# Mutating a nanobody against Bacillus YxbD

Target, YxbD: MVISSGIFRCDELDGYAAVDEGGEIIGYITYVIHGKDCEIISLDSIIEKKGIGTAFLQQVEETAKHARLITTNDNVHAMAFYQKRGYQFAALFPNAVEEARRLKPEIPEKAENGILIRDKILFSKVID

Starting nanobody, numbered sequentially: EVQLVESGGGLVQPGGSLTLSCAASGFTISTYNMAWYRQAPGKKRELVAGIVFFGLTGYMDSVKGRFTISRDNAKNSVYLQMNSLRAEDTAVYYCATRPGMILSSYSVWGQGTLVTVSS

Modelled complex:
Amino acid sequence: MVISSGIFRCDELDGYAAVDEGGEIIGYITYVIHGKDCEIISLDSIIEKKGIGTAFLQQVEETAKHARLITTNDNVHAMAFYQKRGYQFAALFPNAVEEARRLKPEIPEKAENGILIRDKILFSKVID
Amino acid sequence: EVQLVESGGGLVQPGGSLTLSCAASGFTISTYNMAWYRQAPGKKRELVAGIVFFGLTGYMDSVKGRFTISRDNAKNSVYLQMNSLRAEDTAVYYCATRPGMILSSYSVWGQGTLVTVSS
Repeated sequence: MVISSGIFRCDELDGYAAVDEGGEIIGYITYVIHGKDCEIISLDSIIEKKGIGTAFLQQVEETAKHARLITTNDNVHAMAFYQKRGYQFAALFPNAVEEARRLKPEIPEKAENGILIRDKILFSKVID
Repeated sequence: EVQLVESGGGLVQPGGSLTLSCAASGFTISTYNMAWYRQAPGKKRELVAGIVFFGLTGYMDSVKGRFTISRDNAKNSVYLQMNSLRAEDTAVYYCATRPGMILSSYSVWGQGTLVTVSS
């Protein structure tokens, strides 16, 4: 797997993409840089491939002193993933998803894992 | 009402083509990653093709070169062009929003459209 170091502008976001040996894009990360702070906006695979998420985080973390992201309380997999990679809980915003539902009525009351989708959680990591 | 509605499924001979459509209502797809999944009888649902909100696409190996996913945000729709169809492509095809690692783990799912590839 080769991670392209090219910065692409997608709706004014910076990012990296990973390509396989055949040149197919298999995953991506997008982020915003404000000085020495990085906010991770999205991290995903286009088709399920193991291991690319860690490589993307390492790549972004080389460009900043602080990294942060927001997820919701139901996304237990994401919380485990980021904590294993040195991210910490930084803030909890109880009931913040209720405001998001006014703009995004498609957000259901419960996730598929049975957890109410209710709160926003900020994760952060200090990078040396 | 929030919905994804698939259409375009049907019976087709091996080597034939179909175009599946997925129309969203009650929300806009423009900021969502979208995907087509399929489920054959007795098998697990599998991801067939995905398209990121800014246009990157990916495909499972068995459909590369034969299937093309696309989106038209102005029509609030996603498409799957299926060419060179084979019997193993027989399945119910579902359109869905795809959850990411950052946001919640929810998806909006369509009801599915049946594709049968048979002589």

All structures and binding changes described here were predicted by computation, not observed in experiments.

## Round 1: G50A, I102L, L103G, S104T

The binder received G50A, I102L, L103G and S104T, and predicted binding improved. In CDR3, Leu103 had only grazed target Thr71, Thr72 and Asn75, whereas the Gly103 backbone hydrogen-bonded to them, perhaps because glycine let the loop approach. Ala50 and Thr104 added packing, but no mutation was tested alone. This variant became the template, the best design so far and the basis for further mutations.

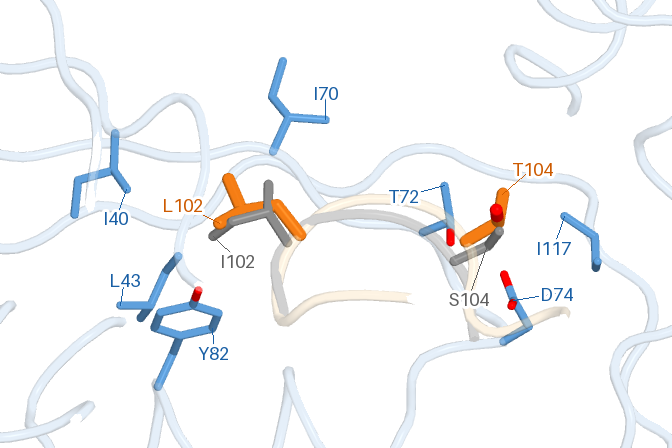
I102L and S104T near target Ile40 and Thr72, with old side chains gray, new ones orange and target residues blue. Dashes in these pictures mark polar contacts in a single prediction; the text counts only contacts that most of the models share.

## Round 2: R98L, S105N

The R98L, S105N variant was predicted to associate far less readily than the template. It had no reliable pose, but the replaced CDR3 residues had been polar anchors: Arg98 hydrogen-bonded to the target's Ser45 backbone, and Ser105 to target Asp74.

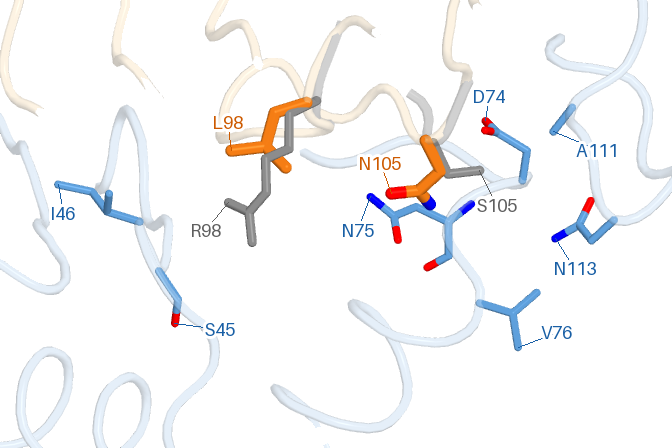
S105N and R98L laid onto the template's pose, near target Ser45 and Asp74.

## Round 3: S107K

Carrying S107K, the binder formed a predicted interaction that roughly matched the template's. This CDR3 lysine rested against target Glu112, which serine had only brushed, but formed no salt bridge with it. The template stayed unchanged.

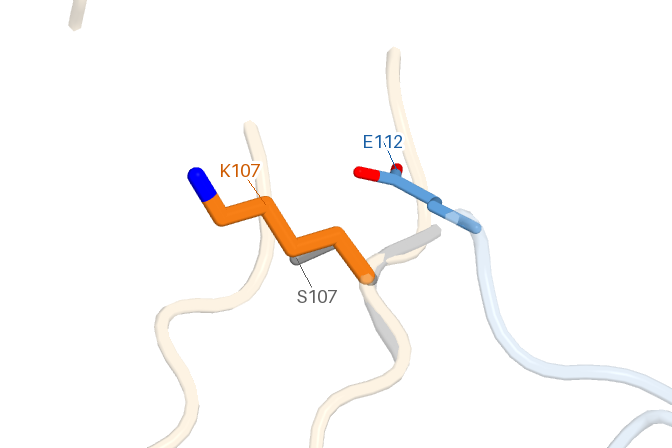
S107K beside target Glu112.

## Round 4: F54M, G100Y, M101L, L102Y

With F54M, G100Y, M101L and L102Y, predicted affinity fell far below the template's. No dependable pose emerged. Binder Met101 had nestled against target His77, Ala78 and Phe81, and Leu102 along the target's Ile40–Leu43 strand, so reshaping CDR3 may have spoiled a close fit.

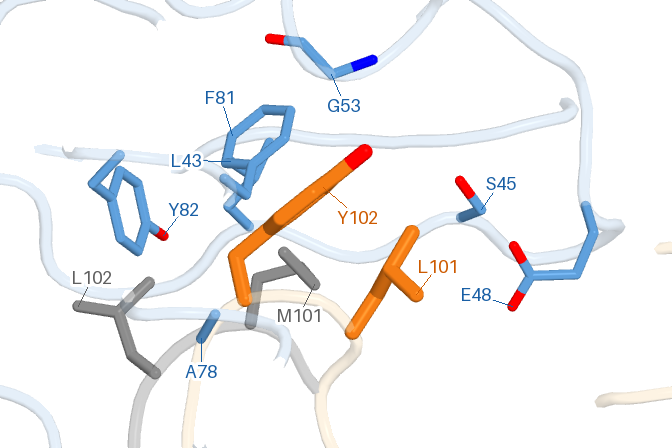
L102Y and M101L laid onto the template's pose, near target Leu43, Phe81 and Tyr82.

## Round 5: Y32A, F53W, F54K, S105N

The binder was changed by Y32A, F53W, F54K and S105N, and predicted binding was impaired. Trp53 in CDR2 made broad new contacts, but Ala32 lost the hydrogen bond to target Glu106, Lys54 lost aromatic packing with target Phe8 and Tyr28, and Asn105 held target Asp74 only through its own backbone. These losses apparently outweighed the gain.

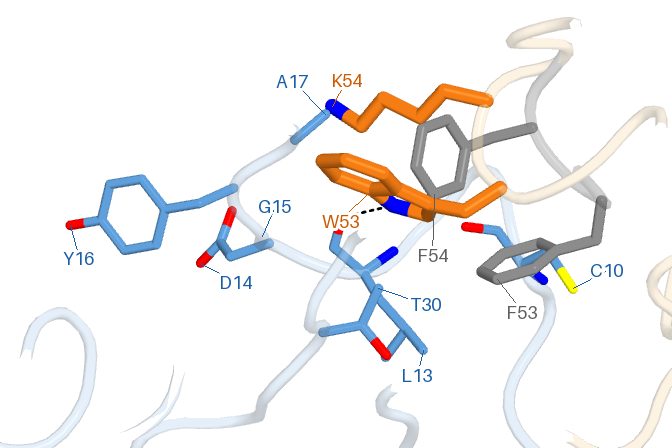
F53W and F54K near target Cys10 and Leu13, with the old binder laid onto the new pose.

## Round 6: Y32F, F53Y, G100L, S107H

The variant with Y32F, F53Y, G100L and S107H was expected to bind less readily than the template. Although His107 gained hydrogen bonds to target Glu112, Phe32 lacked the hydroxyl for bonding to target Glu106. Leu100 traded a backbone hydrogen bond with target Asn75 for contact with target Asp44, probably a poor partner for a greasy side chain.

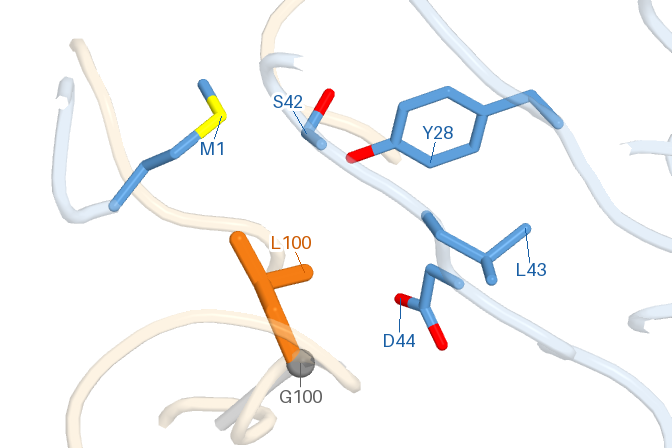
G100L near target Ser42, Leu43 and Asp44.

## Round 7: S30G, R98N, S105T, S107M

Carrying S30G, R98N, S105T and S107M, the binder had a far weaker computed interaction than the template, and its placement was uncertain. Binder Ser30 and Ser107 had made little contact, so replacing hydrogen-bonding Arg98 and Ser105 was the likelier cause.

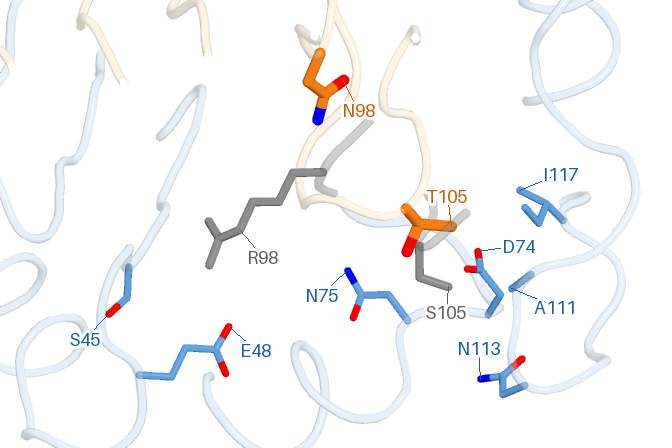
S105T and R98N near target Ser45, Asp74 and Asn75.

## Round 8: Y32K

Relative to the template, Y32K lowered predicted affinity. In CDR1, a salt bridge replaced tyrosine's hydrogen bond to target Glu106, while CDR3 contacts shifted. An added charge pair evidently did not guarantee improvement, perhaps because flexible lysine braced the interface less well than a ring.

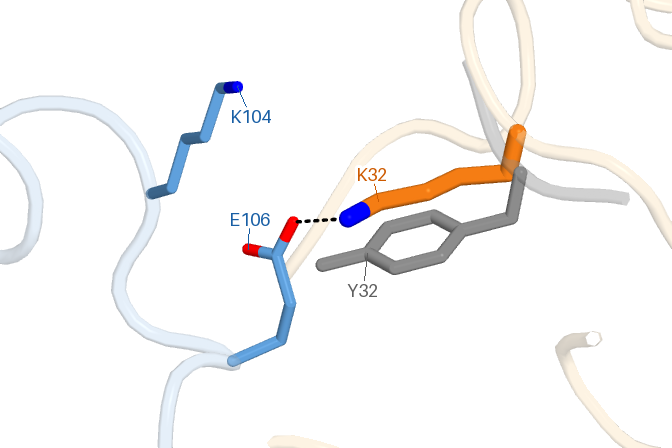
Y32K beside target Lys104 and Glu106.

## Round 9: N33Y, Y59F

The binder received N33Y and Y59F, and predicted binding suffered greatly. Tyr33 in CDR1 exchanged hydrogen bonds with target Tyr28 and Asp44 for packing and bonds to the target's Ser45 and Ile46 backbone. Phe59, like its predecessor, hardly reached the target. Binder Gly100 lost its bond to target Asn75, so extra bulk at position 33 may have disturbed CDR3.

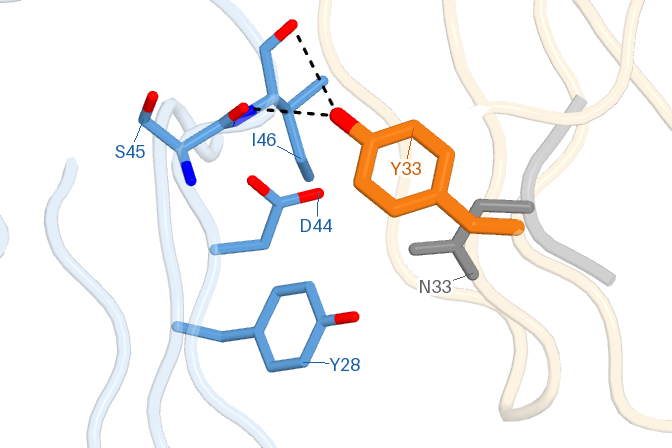
N33Y among target Tyr28, Asp44, Ser45 and Ile46.

## Round 10: L102I, T104S

The L102I, T104S variant was predicted to associate more readily than the template, and replaced it. Both mutations restored starting CDR3 residues. Ile102 reached target Leu69 instead of Leu43, and Ser104 gave up packing but hydrogen-bonded to target Asp74. Binder Gly103 now paired backbones with target Ile70 while releasing Thr72, suggesting a better-seated loop.

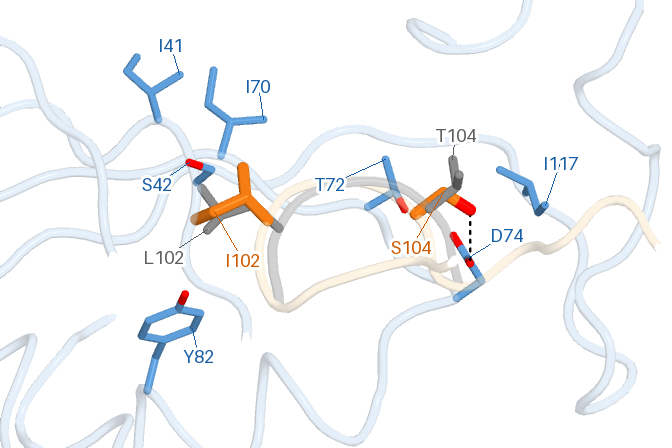
L102I and T104S near target Ile41, Ile70 and Asp74.

## Round 11: Y59G

Carrying Y59G, the binder formed a stronger modelled interaction than the template. The CDR2 tyrosine had only skimmed target Glu24 and Ile47, whereas the glycine backbone hydrogen-bonded to Glu24. Binder Thr57 also paired backbones with target Ile25, so removing the ring plausibly let the chains approach. This became the template.

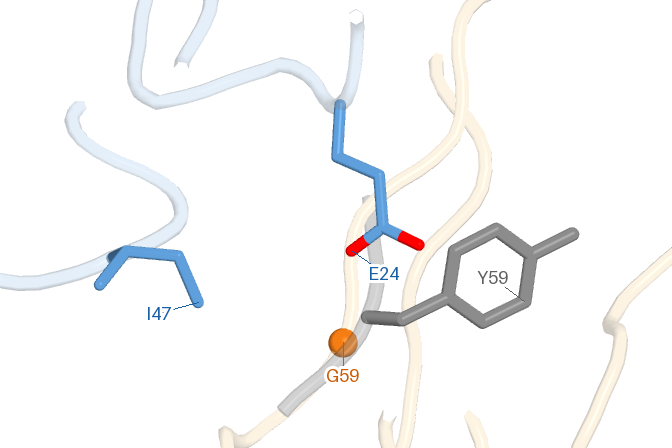
Y59G beside target Glu24 and Ile47.

## Round 12: G59R, S105D, Y106F, S107N

With G59R, S105D, Y106F and S107N, predicted affinity dropped far below the template's. Arg59 gained a salt bridge to target Glu24, but Asp105 lost serine's hold on target Asp74 and Asn75, possibly through charge repulsion. Phe106 also left target Ile107, Pro108 and Ile117 for Glu106.

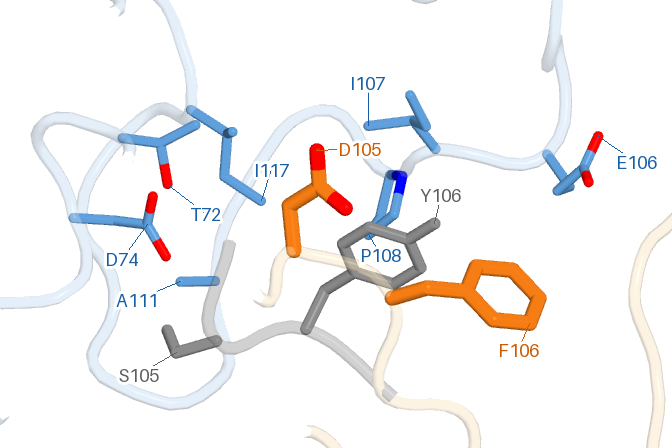
Y106F and S105D near target Asp74, Ile107 and Pro108.

## Round 13: V52K, G59Y

The binder was changed by V52K and G59Y, and predicted binding was severely impaired. No trustworthy pose resulted. Val52 in CDR2 had sat among target Ile25, Tyr28 and Ile46, a hydrophobic patch unlikely to welcome a charge, and G59Y reversed a favorable mutation.

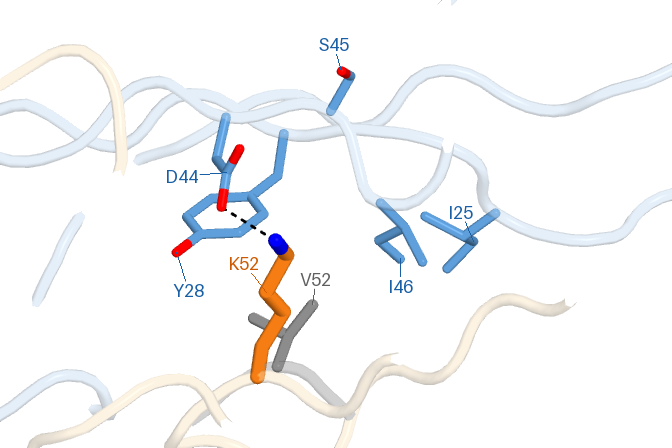
V52K near target Ile25, Tyr28 and Ile46.

## Round 14: F53Y, G59Y, G103N, S105Y

The variant with F53Y, G59Y, G103N and S105Y was expected to bind far less readily than the template. Tyr53 packed loosely, Tyr59 lost the bond to target Glu24, Asn103 lost backbone pairing with target Ile70, and Tyr105 lost the side-chain bond to target Asp74. Larger residues probably obstructed close approach.

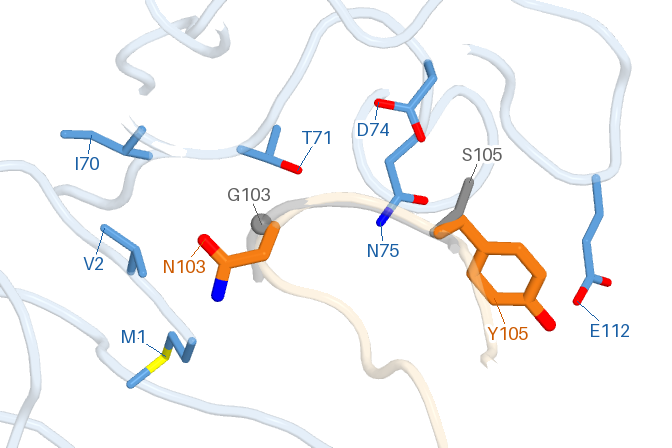
G103N and S105Y near target Ile70, Asp74 and Asn75.

## Round 15: I102F

Carrying I102F, the binder formed a weaker predicted interaction than the template. The ring occupied much the same hydrophobic site, but elsewhere in CDR3, Arg98, Gly100 and Met101 lost contact with target Asp44, Asn75 and Ala78, respectively. Its bulk may have displaced the loop.

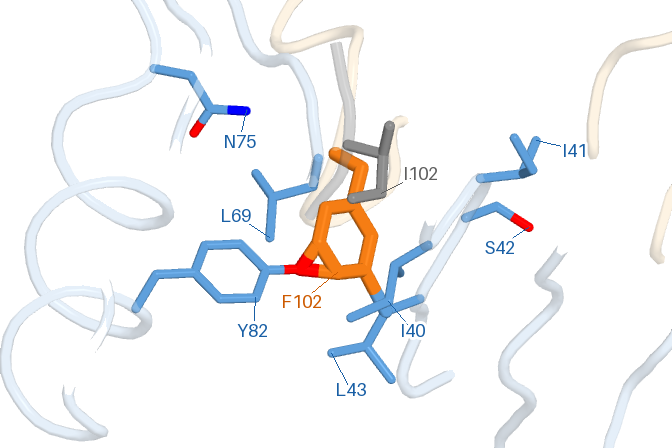
I102F among target Ile40, Leu69 and Tyr82.

## The resulting design

The best design came from round 11. It differed from the start by G50A, Y59G and L103G, and had far better predicted binding, with a confidently modelled interface.

Final nanobody: EVQLVESGGGLVQPGGSLTLSCAASGFTISTYNMAWYRQAPGKKRELVAAIVFFGLTGGMDSVKGRFTISRDNAKNSVYLQMNSLRAEDTAVYYCATRPGMIGSSYSVWGQGTLVTVSS

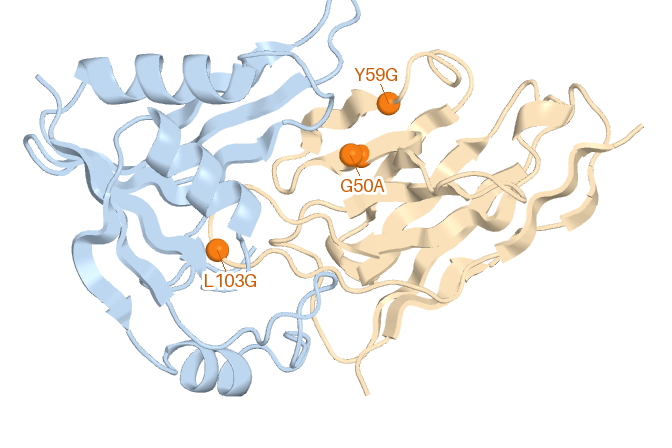
The final complex, with the target pale blue, the binder pale orange and side chains differing from the start as orange spheres.

## What YxbD wanted from a binder

The predictions favored a closely seated CDR3, with hydrophobic Met101 and aliphatic Ile102 against the target's Ile40–Leu43 strand and nearby helix. Around them, they favored positive Arg98 for target Asp44, glycines at 100 and 103, serines at 104 and 105 for target Asp74, and Tyr106 against target Pro108. Most of these preferences were inferred from combined mutations.

Elsewhere in the binder, they favored Tyr32 for target Glu106, compact polar Asn33, hydrophobic residues at 52 to 54 around target Tyr28, and glycine at 59. They disfavored bulk at the CDR3 tip, charge in the hydrophobic CDR2 patch, and replacing Arg98 or Ser105. Overall, making room for backbone hydrogen bonds appeared more useful than adding larger side chains.